Client: My target is S-adenosylmethionine decarboxylase proenzyme from the Microgenomates group: MTSTLIINQFAALIKLDKNFPENLSRLKEKGDAIIEKLGLTVVGQNHFEFTPQGITLAYILSQSHLVLHTWPELNVLHVDLMTCVPLEKDKVEGILRQVFVEEKIVEFNFKEV

My starting binder is this nanobody: QVQLVESGGGLVRTGGSLRLSCAASGSVDSSNSYKWYRQAPGLQREWIATITSEGEAFYASSVEGRFTGSRENEETVYLYLNNLEPEDTAVYYCEVYLRKTKEDYWGQGTQVTVSS

Backbone model:
Amino acid sequence: MTSTLIINQFAALIKLDKNFPENLSRLKEKGDAIIEKLGLTVVGQNHFEFTPQGITLAYILSQSHLVLHTWPELNVLHVDLMTCVPLEKDKVEGILRQVFVEEKIVEFNFKEV
Amino acid sequence: QVQLVESGGGLVRTGGSLRLSCAASGSVDSSNSYKWYRQAPGLQREWIATITSEGEAFYASSVEGRFTGSRENEETVYLYLNNLEPEDTAVYYCEVYLRKTKEDYWGQGTQVTVSS
Repeated sequence: MTSTLIINQFAALIKLDKNFPENLSRLKEKGDAIIEKLGLTVVGQNHFEFTPQGITLAYILSQSHLVLHTWPELNVLHVDLMTCVPLEKDKVEGILRQVFVEEKIVEFNFKEV
Repeated sequence: QVQLVESGGGLVRTGGSLRLSCAASGSVDSSNSYKWYRQAPGLQREWIATITSEGEAFYASSVEGRFTGSRENEETVYLYLNNLEPEDTAVYYCEVYLRKTKEDYWGQGTQVTVSS
């Protein structure tokens, strides 16, 4: 049986109203929740905290990656997800909306690449 | 091209129920997913439900437990509105996402009015 490599890639630009995850601990809570709800496995992670502000948090997942980047001064964060596991755009969107429900999403631009 | 037609709206008393339908025509298939939105007068359009291609449903916290989305087939989805309150008064819209073309299409909406 011949298998075809399928890569699913998604990008979200999200503006929040309150409780922006400004520090690494808060951002890790969000990243961990996304990964858990998608049923993916973390095999590594790293981050960088920018001056004066902003964080890039990168997860290496089994056959996948998730990267979060923040602009606290704009209340904006970016989510980049690439996976070889089949994931539907609207399922990923539903999970993102659930993870950020307490922060009150005010703008949400989400695309399947 | 895809056209969407919402139906099933109307006037209902507080505590009542309605079933909204969204019927798609044109180039839809089993990979497409659907969303429900609503817009009350003077407010921004609010996402309320997502129904994936496999029938999995996600809800906004404002309607969770009261509204139920379901998918009959690749062309038809429903939204069951239960325990309606006056605050649920809005025009309800359906959106379909075409996975093959990565395009979104919207219906023209159906009015739901909940009286006291």

How does it sit on the target?

Consultant: All the structures and binding outcomes here come from computation, and none from measurement. Numbering runs sequentially along each chain, with no antibody scheme.

The nanobody sits on a charged target helix and the loop before it. In CDR1, Ser33 hydrogen-bonds to target Asp90, and Lys35 forms salt bridges with target Asp90 and Glu93. In CDR2, Thr52 and Ser53 meet target Glu88, Glu56 pairs with target Lys91, and Phe58 lies along the helix. Framework Trp47 rests against target Arg97, while Tyr97, Arg99 and Lys102 of CDR3 reach Glu112 on a target strand.

Client: With that as the baseline, what does the binder mutation Lys35→Ile do?

Consultant: It is predicted to be deleterious. Lysine pairs with target Asp90 and Glu93, despite lying near the positive Lys89. The variant has no reliable pose, but isoleucine cannot form salt bridges, and their loss probably outweighs any relief from repulsion.

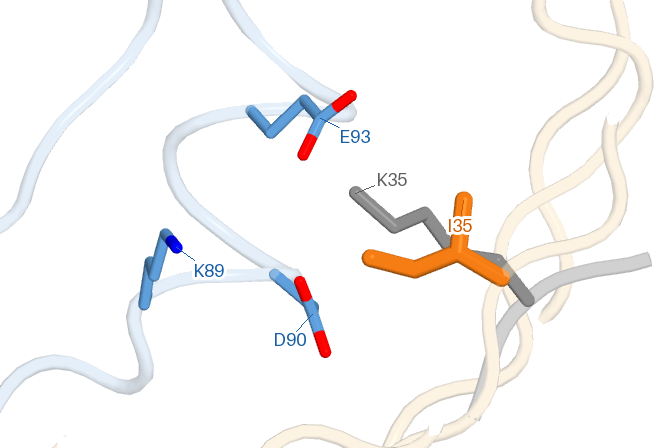
Lys35→Ile is shown with the old side chain gray, the new one orange, and target Lys89, Asp90 and Glu93 blue. Dashes in these pictures mark polar contacts in a single prediction; the description keeps to bonds found in a majority of the models.

Client: What about Ser33→Tyr, Lys35→Arg and Phe58→Leu together?

Consultant: Predicted affinity decreases sharply. In the baseline, Ser33 fits against target Asp90, and Phe58 covers target Lys91, Gly94, Ile95 and Gln98. Tyrosine may crowd the first site and leucine underfill the second, although arginine keeps the charge at 35. Without a dependable pose, these remain guesses.

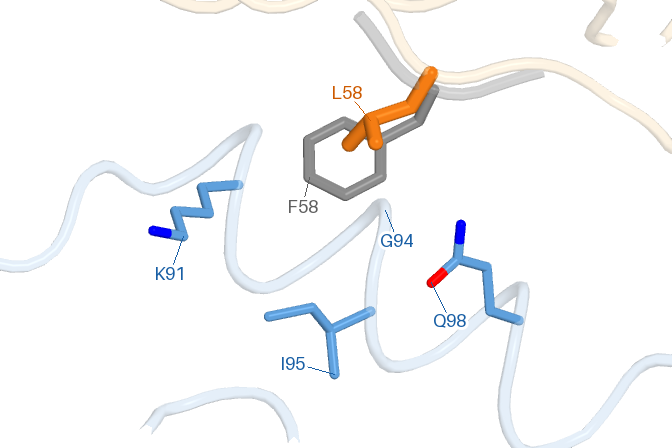
Phe58→Leu is laid onto the baseline pose beside target Lys91, Gly94, Ile95 and Gln98.

Client: And Ser53→Gly with Tyr97→Phe?

Consultant: The pair is predicted to be deleterious. Ser53 hydrogen-bonds to target Glu88, and Tyr97 to target Glu112. The variant's placement is uncertain, but each mutation removes a hydroxyl, plausibly depriving a carboxylate of its partner.

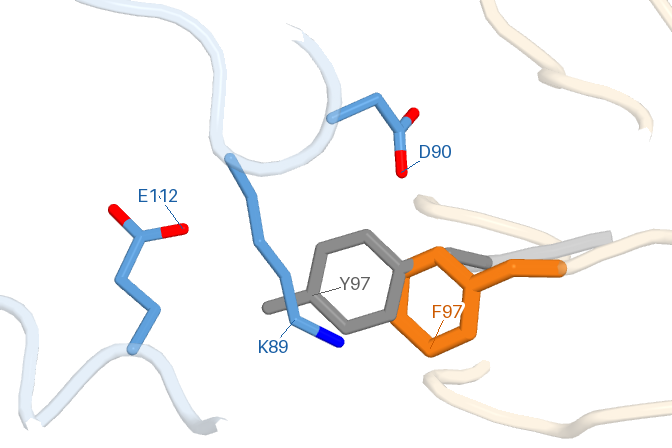
Tyr97→Phe appears with target Lys89, Asp90 and Glu112.

Client: How do Lys35→Arg, Ser53→Leu and Phe58→Tyr fare?

Consultant: They are predicted to be strongly deleterious, and no clear binding mode emerges. Leucine cannot reproduce serine's side-chain hydrogen bond to target Glu88. The other mutations look conservative, yet both enlarge residues already touching the helix, so any of the three could be responsible.

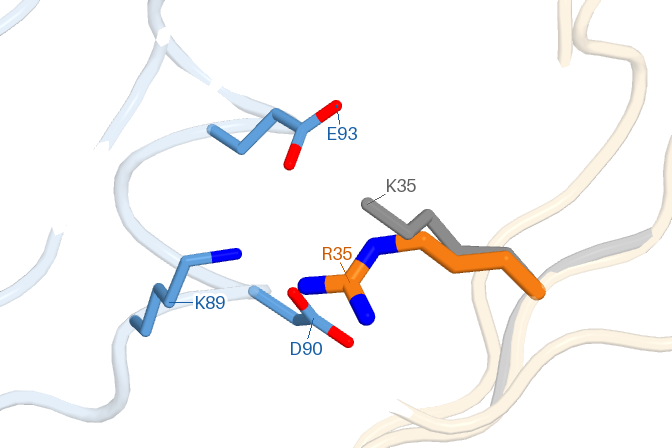
Lys35→Arg is overlaid on the baseline pose near target Lys89, Asp90 and Glu93.

Client: What happens with Ser33→Tyr, Glu56→Leu and Phe58→Tyr?

Consultant: There is a large decrease in predicted affinity. Leucine removes the charge that pairs with target Lys91, while the tyrosines add bulk where the baseline meets target Asp90 and Gly94. Both effects could hurt, though the modelled complex is too uncertain to show how.

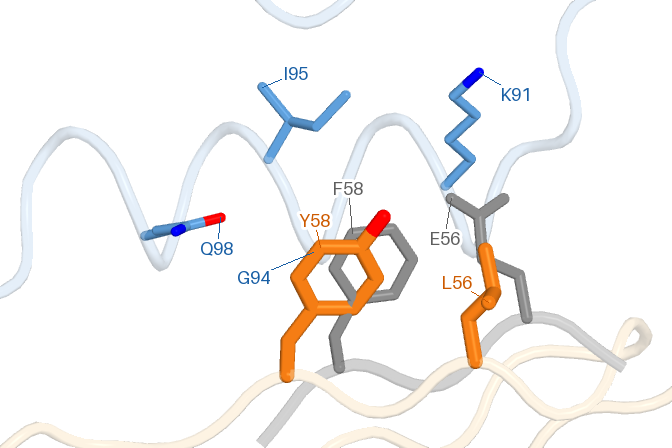
Phe58→Tyr and Glu56→Leu are drawn with target Lys91, Gly94, Ile95 and Gln98.

Client: And Thr52→Gln alone?

Consultant: Predicted affinity decreases steeply. Threonine nestles against target Glu88 and Lys91, and with glutamine the nanobody has no convincing placement. Since nothing else changes, I infer that this CDR2 site suits a short, branched side chain better than a long, flexible one.

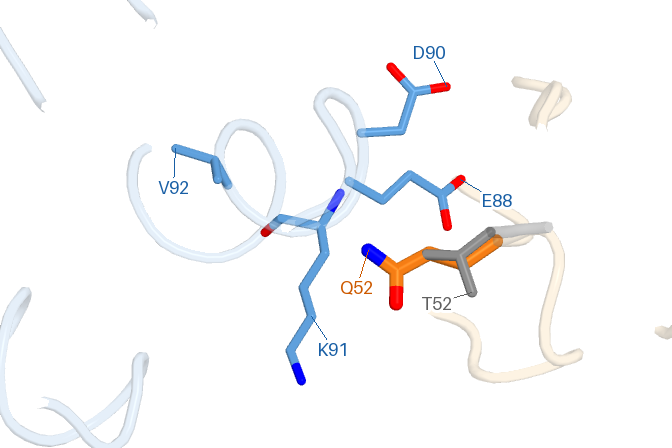
Thr52→Gln is laid onto the baseline pose among target Glu88, Asp90, Lys91 and Val92.

Client: What about Ser33→Lys with Tyr34→Thr in CDR1?

Consultant: That variant is predicted to be strongly deleterious. Ser33 hydrogen-bonds to target Asp90, which Tyr34 only grazes. A lysine near an aspartate sounds attractive, but no trustworthy pose results. Lysine may be too long, or losing the neighbouring ring may unsettle the loop.

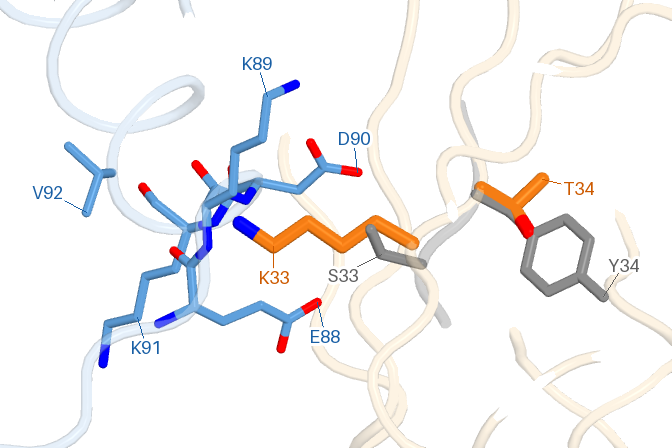
Ser33→Lys and Tyr34→Thr are overlaid on the baseline pose beside target Glu88 through Val92.

Client: How about Glu54→Asp and Tyr97→Lys?

Consultant: Predicted affinity decreases. Glu54 in CDR2 hardly meets target Glu88, whereas Tyr97 leans on target Lys89 and bonds to Glu112. The new contacts are unresolved, but replacing that ring with a positive charge near target Lys89 is a plausible cost.

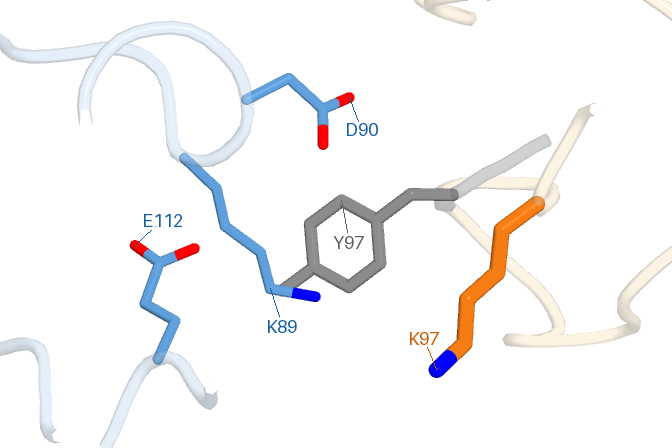
Tyr97→Lys appears beside target Lys89, Asp90 and Glu112.

Client: What does Ala57→Thr do?

Consultant: Predicted affinity increases greatly, and this variant becomes the baseline. Neither alanine nor threonine makes a lasting target contact here, although binder Lys35 gains packing against target Asp90. Lying between Glu56 and Phe58, threonine might steady CDR2, but the contacts do not explain so large a gain.

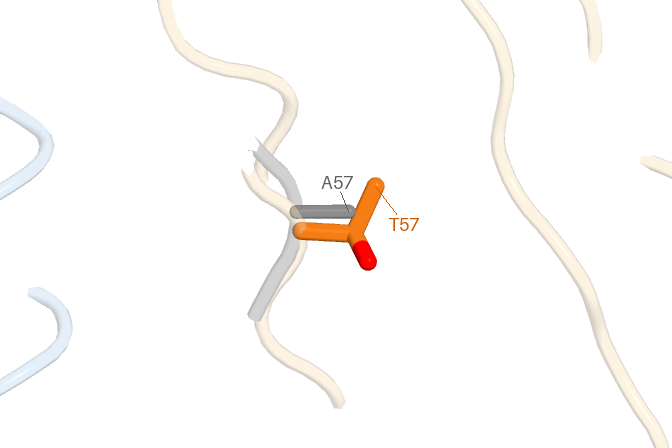
Ala57→Thr is shown with no target residue close enough to draw.

Client: And Ser53→Tyr with Arg99→Asp?

Consultant: The combination is predicted to be deleterious. In this baseline, Arg99 forms a salt bridge with target Glu112 and hydrogen-bonds to target Asn8 and the Leu87 backbone. Aspartate loses these and puts a negative charge near Glu112, though binder Lys102 gains a bridge there. Tyr53 keeps the backbone hydrogen bond to target Glu88 but trades the side-chain bond for packing.

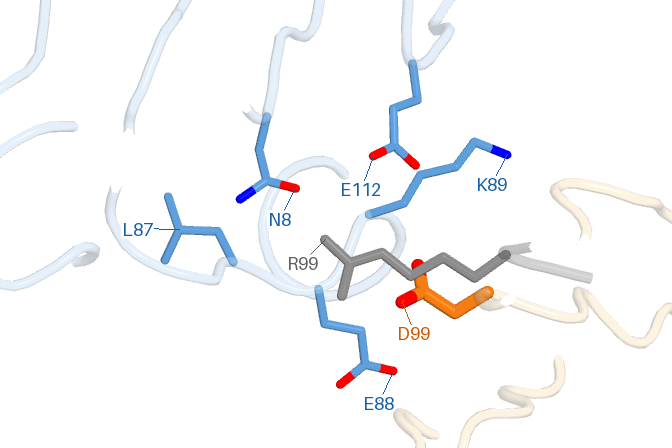
Arg99→Asp is drawn with target Asn8, Leu87, Glu88, Lys89 and Glu112.

Client: What about Ser33→Phe, Thr52→Phe and Lys102→Phe?

Consultant: Predicted affinity decreases greatly. Baseline Ser33 bonds to target Glu88 and Asp90, Thr52 fits against target Glu88 and Lys91, and Lys102 bonds to the backbone of target Val113. The variant cannot be placed reliably; bulky rings without hydrogen-bonding groups probably suit this polar surface poorly.

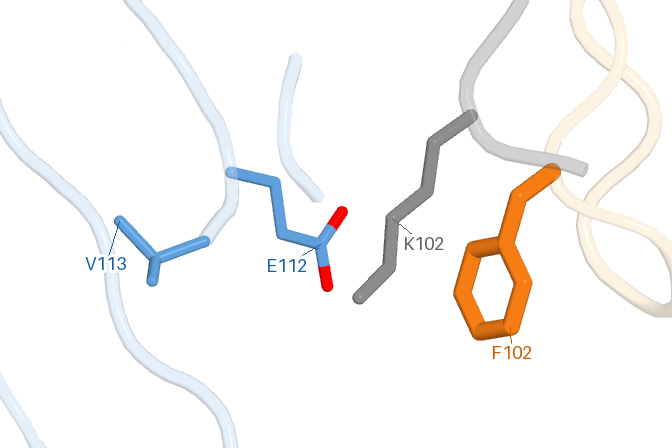
Lys102→Phe appears with target Glu112 and Val113.

Client: How do Ser31→Tyr, Thr52→His and Arg99→Tyr fare?

Consultant: They are predicted to be strongly deleterious, with no settled pose. Ser31 only brushes target Glu88, but replacing Arg99 removes a charge partner for target Glu112. Histidine also enlarges position 52, which may repeat the trouble seen with glutamine.

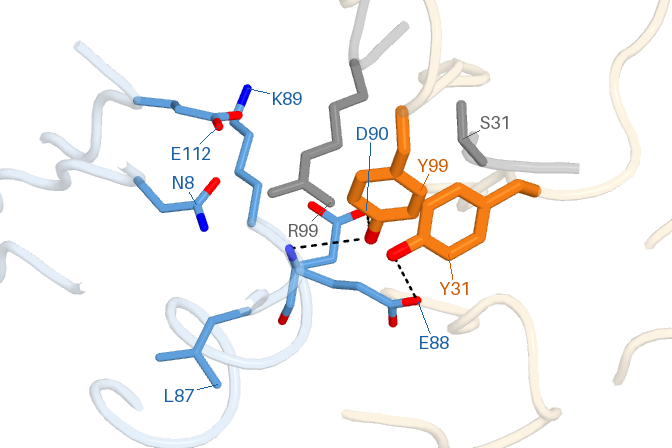
Arg99→Tyr and Ser31→Tyr are shown with target Asn8, Leu87 through Asp90, and Glu112.

Client: And Asn32→His with Ser53→Thr?

Consultant: Predicted affinity decreases. Position 32 in CDR1 has no persistent target contact either way, and threonine preserves serine's hydrogen bonds to target Glu88. Elsewhere, binder Arg99 loses its salt bridge with target Glu112, so the cost may be indirect.

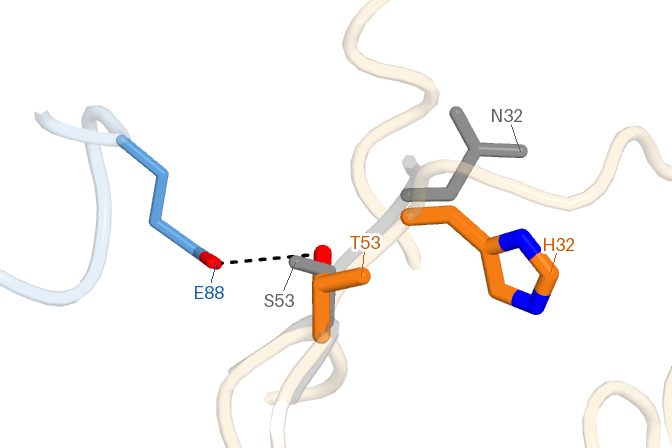
Ser53→Thr and Asn32→His are drawn with target Glu88.

Client: What happens with Ser53→Tyr and Arg99→Tyr?

Consultant: This pair is predicted to be deleterious. Tyr99 lies against target Glu88 and Lys89 and bonds to the Asp90 backbone, replacing arginine's contacts. Binder Lys102 swaps packing for a salt bridge with target Glu112. Tyr53 again gives up the side-chain bond to target Glu88, a possible cost in both variants that carry it.

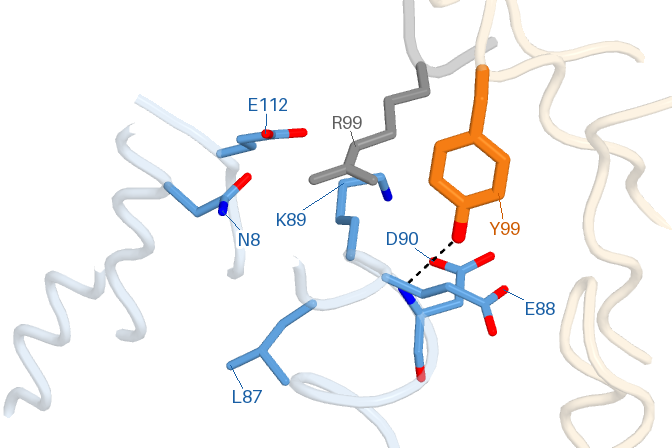
Arg99→Tyr appears among target Asn8, Leu87 through Asp90, and Glu112.

Client: How about Arg99→Gly and Lys100→Arg?

Consultant: They are predicted to be beneficial, and both join the baseline. Glycine gives up arginine's bonds to target Asn8, Leu87 and Glu112, and position 100 has no stable contact before or after. Binder Lys35 also loses packing with target Asp90, and binder Glu56 now lies near the like-charged target Glu88. These contacts do not explain the gain; a change in CDR3 shape is one possibility.

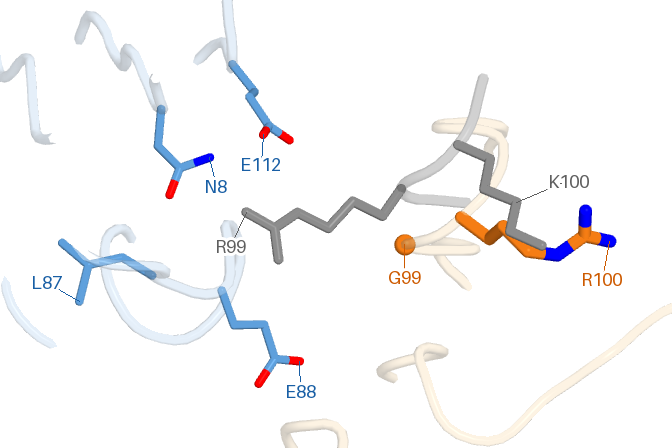
Arg99→Gly and Lys100→Arg are shown with target Asn8, Leu87, Glu88 and Glu112.

Client: And Ser31→Thr, Tyr97→His and Gly99→Gln?

Consultant: Predicted affinity increases, and all three are kept. Thr31, like serine, just skims target Glu88. His97 still rests on target Lys89 but loses tyrosine's bond to Glu112, while Gln99 lightly touches target Leu87, Glu88, Lys89 and Glu112. Binder Glu56 is no longer close to target Glu88, which may ease repulsion, but no single mutation can take the credit.

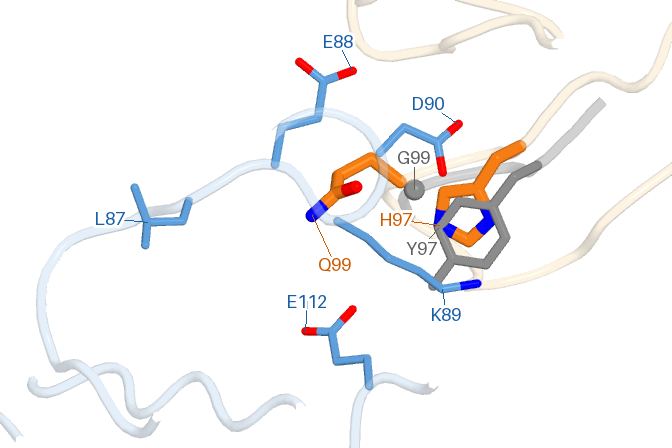
Tyr97→His and Gly99→Gln are drawn with target Leu87 through Asp90 and Glu112.

Client: Which design is best overall?

Consultant: That last variant, whose predicted affinity is far above the starting design's: QVQLVESGGGLVRTGGSLRLSCAASGSVDSTNSYKWYRQAPGLQREWIATITSEGETFYASSVEGRFTGSRENEETVYLYLNNLEPEDTAVYYCEVHLQRTKEDYWGQGTQVTVSS

Relative to the start it carries Ser31→Thr, Ala57→Thr, Tyr97→His, Arg99→Gln and Lys100→Arg, and its interface is modelled with confidence.

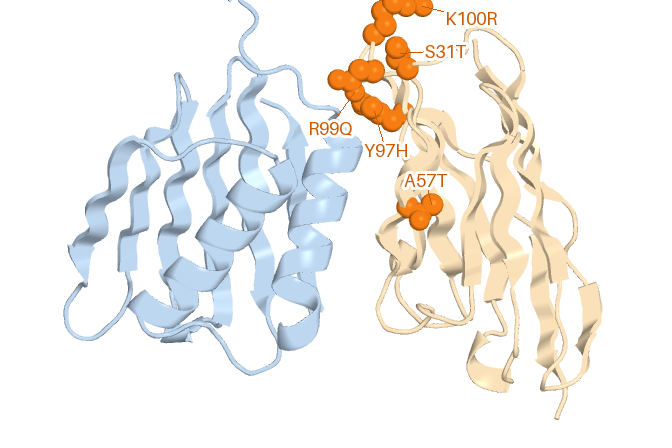
The final complex shows the target in pale blue, the binder in pale orange, and side chains that differ from the start as orange spheres.

Client: So what does this target want from a binder?

Consultant: The predictions favor matched charges: binder Lys35 against target Asp90 and Glu93, binder Glu56 against target Lys91, and binder Lys102 against target Glu112. They favor small hydroxyl-bearing residues nearby, with Ser33 bonding to target Asp90, Ser53 bonding to target Glu88, and Thr52 fitting against target Lys91. Rings supply further packing: Phe58 over target Gly94, Ile95 and Gln98, Trp47 on target Arg97, and His97 on target Lys89.

The predicted gains come mostly from the edges of this core. Threonine at 57 is the only mutation shown to help by itself, and position 99 can do without its salt bridge. The predictions argue against removing the charge at 35 or enlarging 52. Every variant that enlarges Ser33 or replaces Ser53 or Phe58 also loses predicted affinity, though always alongside other mutations, so those warnings are less certain.